A tryptophan on a helix is the most distinctive feature of this site, with a neighboring strand beside it and arginines and lysines all around. The target is the ribonuclease P protein component from a Chloroflexota bacterium, part of the enzyme that trims precursor tRNAs. The binder is an antibody Fv, with heavy chain HC and light chain LC. All structures and binding effects here are computed estimates, and only experiments could confirm them.

Target sequence: MASNAPKYFANRRERTPFRSTGRTPFRSTKLCSVKRTWRLKKQADVQRVWQEGRAFAHPLVILRVRANGLAQSRAAVVAGKKLGNAVARNRAKRRLREALRPHFPQLPPGQDLVLIARNNVNNVPFAELTAAVQQVLTRAQLLES

Starting design, HC then LC: VH: QVQLVQSGAEVKKPGSSVKVSCKASGGNTDYNTFSWVRQAPGQGLEWMGWIDDIFGLKNYAQKFQGRVIITADESSNTAYMELNSLKSEDTAVYYCAKEENLEKSDNGVTDLPALDIWGQGTMVTVSS VL: DIVLTQTPLSLPVSLGDQASISCRSSQSLLHSDGNTYLHWYLQKPGQSPKLLIYKVSNRLSGVPDRFSGSGSGTDFTLKISRVEAEDLGVYFCSQNLQGNRYTFGAGTKLELK

Predicted complex (target, then binder):
């Protein structure tokens, strides 16, 4: 009975088939449950990385990182108001996520990352942004040099 | 190069409040974290709290919890520290400081490990 | 909170002497990233504190090589191999093992005999 808790299971029982917040259909294509998201979502968790994490700065991006005590690593991307309007900020976040994606499987487990877009991030070629992300991850000892 | 410029000295009566400003300028100021540190005459350094200018997240030292309010304005690169219910023992120089950019590695990445940029300090005198 | 205890509180010297200042932490300052988050500052009279050494032993650019930091875990030392007049002032150790929270030692005043 208990539920089962699982309760938190992020509540997959998906009683509300269409919600802007949850999705159920993805289990159909997987033999095992693949967590496609490595996103750090809860505000409290992002805040903890911000307050307690170590910081590494590149002209295009800042990394803050903290051990989370879990089996999985997670990341959030952030863009401040100085970067521009919502369109510019969303573009920067998208570009940072794409720059991070190839490295994510190689990160050590149990790390929470926050990547902060700096003002010039949208003004450089993607290859330059990818290099910047790799460089901060390497400096933080999250990738092999 | 980043500089922190603080508001001018203040003389206050016991029971009143003071609000000190700290503006970051120059260099890379598109993201700021600020700490406030005070020093009573002839005494050591006392960390009061911290804020970032993107989320507005704050930590206060326990000694000042409930009396200090730290705020930041991202658009002006300015942080503020307000200390309420002033007493004579709050007479001190109040510094803002930040972690900015100590040494670049070969690939242009820096660690932000310590408070390396300090404002000039703001003397607050609380007297009857 | 992590307490830093500095000794001595006052250190009288003659110019040219070697000086040694100790800082002891109430708990290890070694982070899981392999770094130790202990720093040294000098405050000259009438001035803001200036960072000299970060993460135990890393001198900032422009800090003379007569300054060296050492130590691990809970015990740390700042040494000045040949004290010069510009080195006089109050030295503070500081830590931020928990990121954005800092504590400071009480200070060591380096002064002429």
């Amino acid at each position: 009975m208990a539920s089962n808790a699982p309760k938190y299971f992020a509540n997959r029982r998906e009683r509300t088939p269409f919600r802007s917040t949850g999705r159920t259909p993805f289990r159909s294509t997987k033999l095992c449950s693949v967590k496609r998201t490595w996103r750090l979502k809860k505000q409290a968790d992002v805040q903890r990385v911000w307050q307690e994490g170590r910081a590494f700065a590149h002209p295009l991006v800042i990394l803050r990182v903290r051990a989370n005590g879990l089996a999985q690593s997670r990341a959030a991307v952030v863009a401040g108001k100085k970067l521009g309007n919502a369109v510019a900020r969303n573009r920067a976040k998208r570009r940072l996520r794409e720059a991070l994606r190839p490295h994510f499987p190689q990160l050590p487990p149990g790390q929470d990352l926050v990547l902060i877009a700096r003002n010039n991030v949208n003004n450089v070629p993607f290859a330059e942004l990818t290099a910047a992300v790799q460089q901060v991850l390497t400096r933080a000892q999250l990738l092999e040099s | 190069q980043v500089q922190l410029v603080q508001s001018g000295a203040e003389v206050k009566k016991p029971g009143s409040s003071v609000k000190v400003s700290c503006k970051a300028s120059g260099g890379n100021t598109d993201y700021n974290t600020f700490s406030w540190v005070r020093q009573a005459p002839g005494q050591g350094l006392e960390w009061m709290g911290w804020i970032d200018d993107i989320f507005g997240l704050k930590n206060y030292a326990q000694k000042f919890q409930g009396r200090v309010i730290i705020t930041a304005d991202e658009s002006s690169n300015t942080a503020y520290m307000e200390l309420n219910s002033l007493k004579s023992e709050d007479t001190a120089v109040y510094y803002c400081a930040k972690e900015e950019n100590l040494e670049k590695s070969d690939n242009g990445v820096t660690d932000l490990p310590a408070l390396d940029i300090w404002g000039q300090g703001t003397m607050v005198t609380v007297s009857s | 909170d992590i307490v830093l205890t500095q000794t001595p509180l006052s250190l009288p010297v003659s110019l040219g002497d070697q000086a040694s200042i100790s800082c002891r932490s109430s708990q290890s300052l070694l982070h899981s990233d392999g770094n130790t988050y202990l720093h040294w500052y000098l405050q000259k009279p009438g001035q803001s504190p200036k960072l000299l050494i970060y993460k135990v032993s890393n001198r900032l650019s422009g800090v003379p090589d007569r300054f060296s930091g050492s130590g691990s875990g809970t015990d740390f030392t700042l040494k000045i191999s040949r004290v010069e007049a510009e080195d006089l002032g109050v030295y503070f150790c500081s830590q931020n093992l928990q990121g954005n929270r800092y504590t400071f030692g009480a200070g060591t005043k380096l002064e002429l005999k």

Numbering is sequential along each chain, so it differs from the usual antibody schemes. The target's tryptophan is W50. In the starting pose, HC Y31, W50, D52, I54, F55 and L57 gather around it. HC V109 to L112 run along the target strand R54 to H58, while HC D30 and D111 face R118 and R139. Each mutant below is built on the best design so far and replaces it only if it ranks higher.

## HC K58F with HC G108S

HC K58, in CDR-H2, uses its backbone to hydrogen-bond the target's Q51. HC G108, in CDR-H3, only grazes A57, H58 and P59. The mutations put a large aromatic ring at the first position and a small hydroxyl at the second.

This mutant ranks lower than the starting design, which stays the best design so far. F58 gives up the bond to Q51 and lies against N4, A5 and P6 near the start of the target chain, while S108 keeps the same light touch. Perhaps the new aromatic contact does not repay the lost hydrogen bond, but the two mutations cannot be separated.

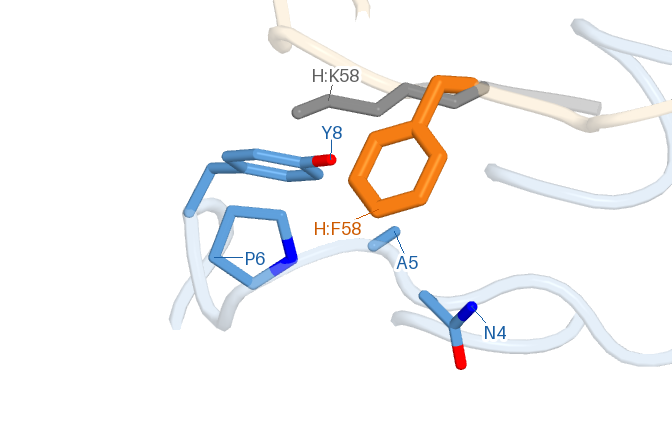
Close-up of HC K58F near target residues N4, A5, P6 and Y8, with the old side chain in gray, the new one in orange and the target's residues in blue. Only one of the repeated predictions is pictured each time, with dashes for its possible hydrogen bonds; the text goes by what most predictions agree on, which may be fewer bonds.

## HC N28H with HC T33S

Both positions are in CDR-H1. HC N28 rests against the target's R118, and HC T33 makes slight contact with R64. Histidine brings a ring to the first; serine trims a methyl group from the second.

The predictions weaken binding, and the mutant is dropped. H28 now only skims R118, S33 loses its touch on R64, and HC E74 loses its side contact with K81. The likely reason is this general thinning of contacts, though neither mutation can be blamed alone.

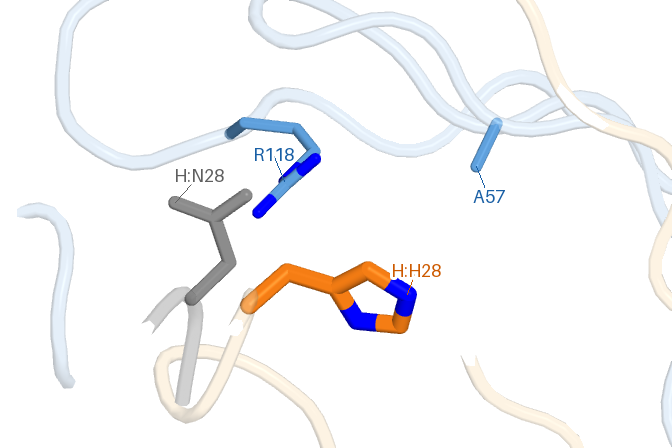
Close-up of HC N28H, with target residues A57 and R118 drawn.

## HC N28K with LC G99F

Position 28 is tried again, this time with a long, positively charged side chain. HC N28 still starts out resting against R118. LC G99, in CDR-L3, lies close to the target's Q51, E52 and G53 without much contact, and here it gains a phenylalanine ring.

The result is level with the best design so far, which is kept. K28 reaches P59 as well as R118, and F99 settles against E52, G53 and R54. HC N59 also gains a hydrogen bond to Q51. Against that, HC E99 loses its salt bridge with R64, LC Y37 leaves R54, and LC N100 loses its backbone pairing with Q51. Gains and losses probably offset each other.

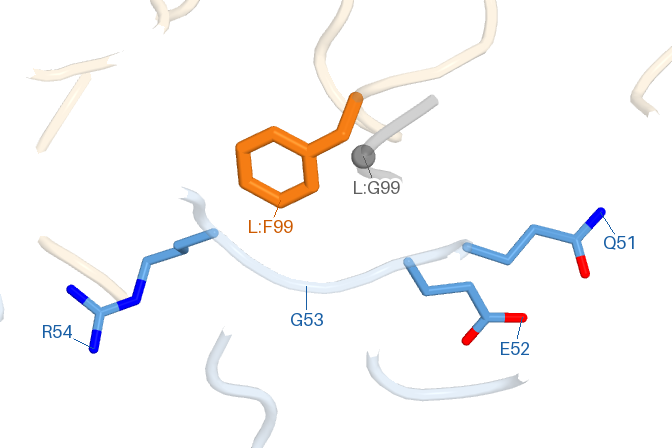
Close-up of LC G99F beside target residues Q51, E52, G53 and R54.

## HC L112V

HC L112, late in CDR-H3, pairs backbone to backbone with the target's A55 and lies against A55 and A57. Valine is also greasy but one carbon shorter.

Again the prediction is about even, and the leucine stays. V112 has no lasting contact with the target, and HC N107 and V109 both move off Q135. The salt bridge from HC E99 to R64 goes too. Meanwhile HC Y31 gains a hydrogen bond to the target's W50, L57 reaches Q51, and L102 reaches A57. These new contacts may compensate for the lost ones.

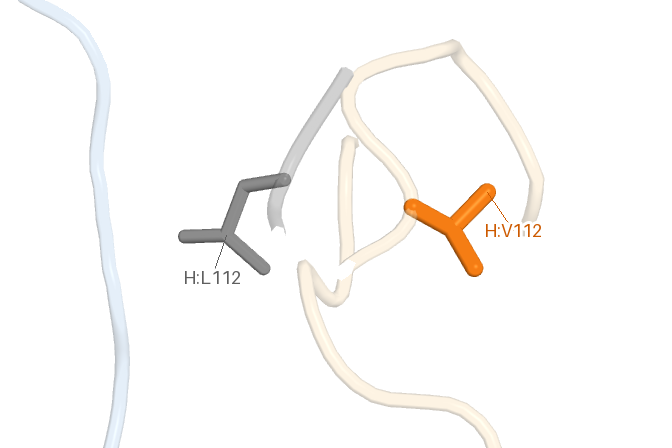
Close-up of HC L112V, with the old binder laid onto the new pose and no target residue close enough to be drawn.

## HC Y31W with LC N96W

HC Y31, in CDR-H1, lies against the target's W50 and I62 and hydrogen-bonds R64. LC N96, in CDR-L3, has no lasting contact. Both become tryptophan.

This mutant is predicted to bind far more weakly, and it is set aside. W31 still covers W50 and I62 but no longer bonds to R64, and W96 merely brushes G53 and R54. Tryptophan lacks tyrosine's hydroxyl, so the missing polar contact with R64 is a plausible cause. The second bulky ring may share the blame.

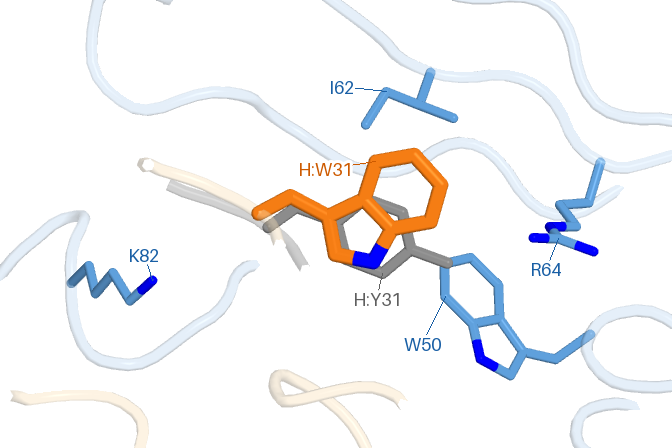
Close-up of HC Y31W, with target residues W50, I62, R64 and K82 drawn.

## HC T110V with LC Y37L

HC T110, in CDR-H3, pairs its backbone with that of A57 on the target strand. LC Y37, in CDR-L1, lies against R54. Valine is close to threonine in size but lacks the hydroxyl, and leucine replaces a ring with a smaller greasy chain.

The mutant ranks lower, so neither mutation is carried forward. V110 loses the pairing with A57 and just touches A55, while L37 loses R54. Hydrogen bonds from HC Y31 to R64 and from HC D52 to W50 disappear, as does the E99 salt bridge with R64. Losing the strand pairing probably hurts, but the pair of mutations leaves the cause open.

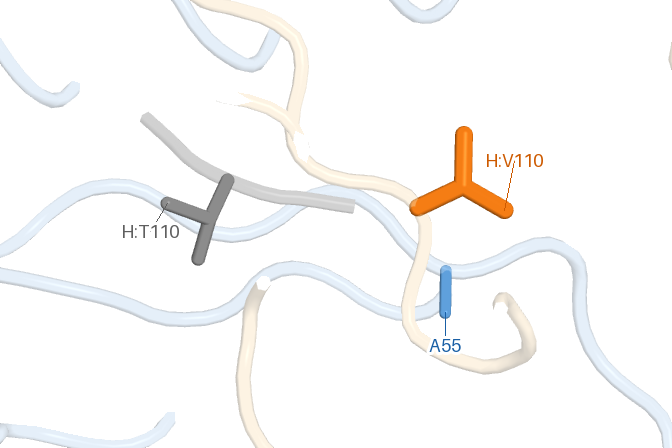
Close-up of HC T110V, with the old binder laid onto the new pose and target residue A55 drawn.

## HC D30Q

HC D30, in CDR-H1, forms a salt bridge with the target's R118. It also hydrogen-bonds the backbone of N119 and lies against both residues. Glutamine is longer and still polar, but uncharged.

Binding is predicted to be weaker, and the aspartate stays. Q30 keeps only its contact with N119. With a single mutation, the inference is fairly direct: a neutral side chain cannot replace the negative charge facing R118.

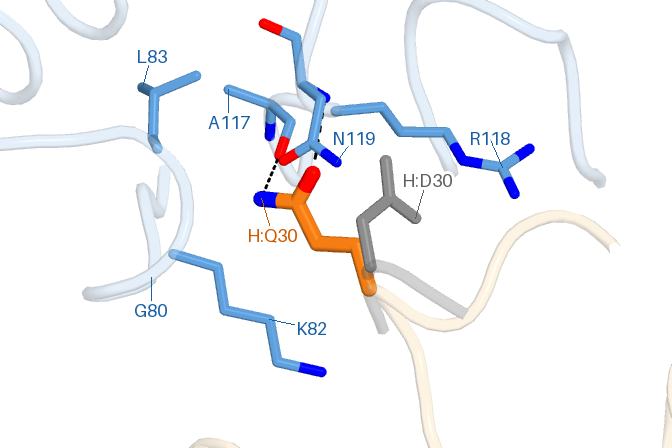
Close-up of HC D30Q, with target residues G80, K82, L83, A117, R118 and N119 drawn.

## HC L57T with HC D111I

HC L57, in CDR-H2, lies against the target's Q47 and W50. HC D111, in CDR-H3, covers F56 and forms a salt bridge with R139. The first mutation makes a greasy residue smaller and more polar; the second swaps a charge for a greasy side chain.

The mutant ranks lower and is not kept. T57 moves from W50 to Q51 while holding Q47, and I111 has only a faint contact with A55. Elsewhere, HC N28 leaves R118, E99 loses R64, and L112 loses its backbone pairing with A55. The lost charge pair with R139 is a likely contributor, although L57T may matter as well.

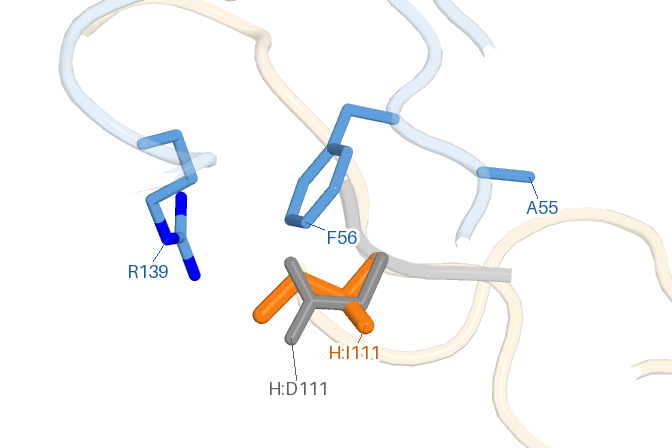
Close-up of HC D111I, with target residues A55, F56 and R139 drawn.

## HC N32I with HC T110G

HC N32, in CDR-H1, just reaches the target's K82. HC T110 returns, with its backbone pairing to A57, and now loses its side chain altogether.

This mutant is predicted to bind more tightly, and it becomes the best design so far. G110 keeps the pairing with A57, while I32 has no lasting contact. HC Y31 gains a hydrogen bond to W50, N101 settles against A57, and N107 hydrogen-bonds Q135. The E99 salt bridge with R64 is lost. Glycine's small size may help CDR-H3 fit the strand, but the share owed to N32I is unknown.

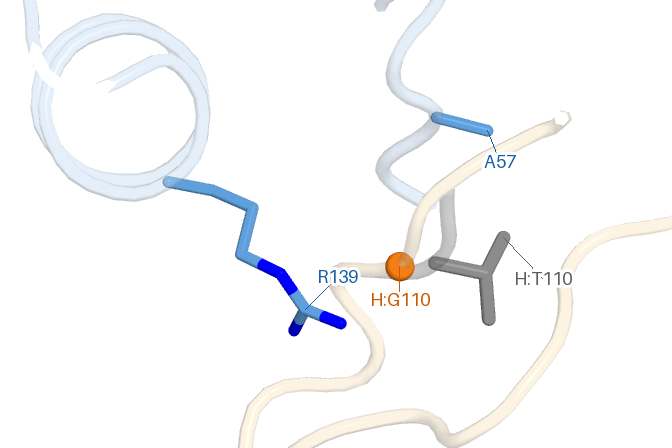
Close-up of HC T110G, with target residues A57 and R139 drawn.

## HC L112I

On the new background, HC L112 still pairs with A55 and lies against A55 and A57. Isoleucine has the same number of carbons, branched closer to the backbone.

The mutation is predicted to weaken binding, so leucine remains. I112 loses its lasting target contacts, and HC Y31 loses its hydrogen bond to W50. Valine lost the same contacts at this position yet came out level, on the earlier background, so the contacts alone do not explain the difference.

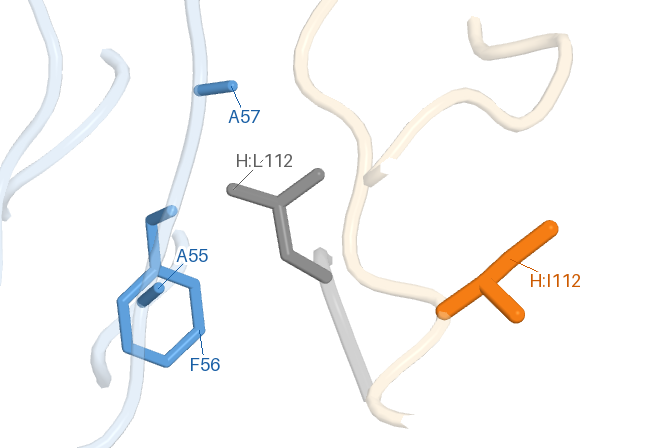
Close-up of HC L112I, with target residues A55, F56 and A57 drawn.

## HC V109N

HC V109, in CDR-H3, lies against H58, Q135, V136 and R139, and its backbone hydrogen-bonds R139. Asparagine is of similar size but polar.

The mutant ranks far lower, and the valine is kept. N109 retains only a glancing contact with R139, while HC N101 leaves A57 and N107 leaves Q135. A polar side chain probably suits this partly greasy spot, with V136 in it, much less well.

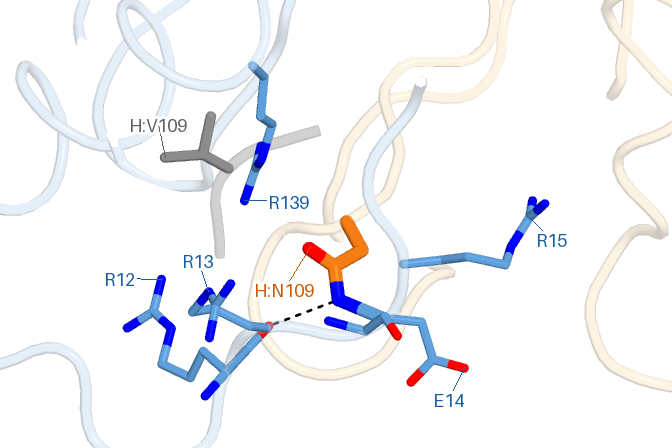
Close-up of HC V109N, with the old binder laid onto the new pose and target residues R12, R13, E14, R15 and R139 drawn.

## HC F55Q

HC F55, in CDR-H2, lies against the target's W50 and V78. Glutamine takes away the aromatic ring and offers a flexible polar chain.

The prediction is tighter binding, and F55Q joins N32I and T110G in the best design so far. Q55 keeps V78 but leaves W50. Around it, HC W50 gains contact with Q47, and L57 gains V46. Replacing the bulky ring may let these neighbors lie better against the target's helix.

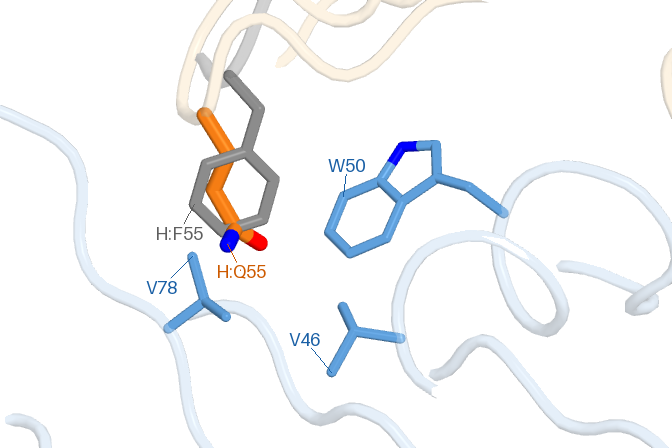
Close-up of HC F55Q, with target residues V46, W50 and V78 drawn.

## HC D52V with LC Y37D

HC D52, in CDR-H2, lies against the target's W50, and LC Y37 against R54. The mutations remove a negative charge from HC and add one to LC.

The mutant ranks lower and goes no further. V52 still touches W50, and D37 forms a salt bridge with R54, as does LC D33. HC I54 also reaches W50. But HC W50 loses its contacts with the target's Q47 and W50 and its hydrogen bond to Q51. Those losses probably outweigh the new charge pairs, whichever mutation causes them.

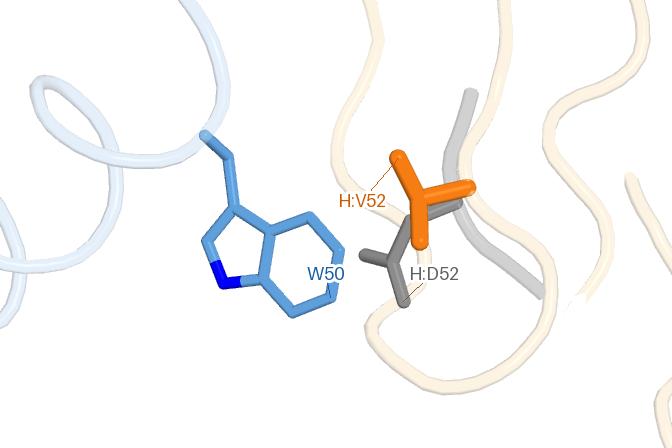
Close-up of HC D52V, with target residue W50 drawn.

## HC E103R

HC E103, in CDR-H3, meets the target's R139 twice, through a backbone hydrogen bond and a side-chain salt bridge. Arginine reverses the charge.

Predicted binding hardly changes, and the glutamate stays. R103 keeps the backbone bond but loses the salt bridge. HC D111 also pairs with R139 in the best design so far, which may be why this second acid matters little.

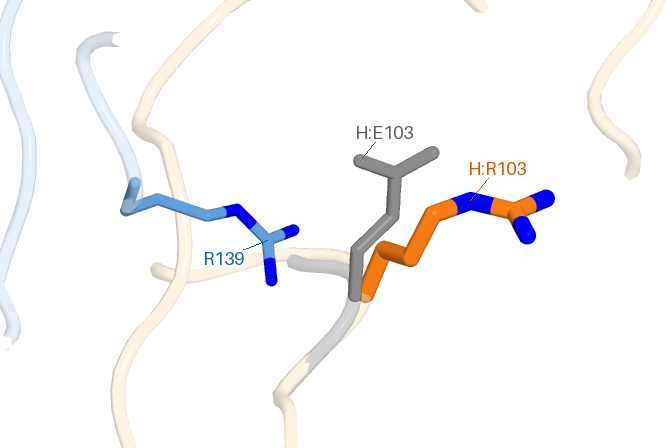
Close-up of HC E103R, with target residue R139 drawn.

## The final design

The overall best is the starting design with HC N32I, F55Q and T110G. It ranks far higher than the start.

Final design, HC then LC: VH: QVQLVQSGAEVKKPGSSVKVSCKASGGNTDYITFSWVRQAPGQGLEWMGWIDDIQGLKNYAQKFQGRVIITADESSNTAYMELNSLKSEDTAVYYCAKEENLEKSDNGVGDLPALDIWGQGTMVTVSS VL: DIVLTQTPLSLPVSLGDQASISCRSSQSLLHSDGNTYLHWYLQKPGQSPKLLIYKVSNRLSGVPDRFSGSGSGTDFTLKISRVEAEDLGVYFCSQNLQGNRYTFGAGTKLELK

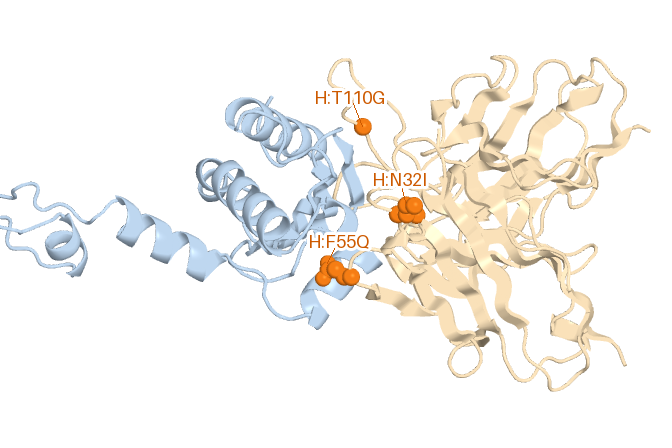
The whole final complex, with the target in pale blue, the binder in pale orange and the side chains that differ from the start as orange spheres.

## What this target wants from a binder

The predictions favor a binder that surrounds the target's W50 while pairing with the strand beside it. Around W50, they favor tyrosine at HC 31, which adds a hydrogen bond to R64, and leucine at HC 57, though the alternatives at both were tested only alongside other mutations. At HC 55, glutamine is preferred to phenylalanine, so more aromatic bulk is not always better.

Along the strand, HC 110 seems to need an intact backbone pairing with A57. Glycine and threonine keep it and valine loses it, though both replacements came with a partner. HC 109 wants a compact greasy side chain; asparagine is the clearest thing to avoid. Leucine is the safe choice at HC 112, with valine level and isoleucine worse.

The basic rim calls for well-placed acids. Aspartate at HC 30 answers R118, and the neutral glutamine falls short. Aspartate at HC 111 probably does the same for R139, while the charge at HC 103 looks dispensable. Extra charge pairs are no guarantee: those gained at R54 came in a mutant that ranked lower.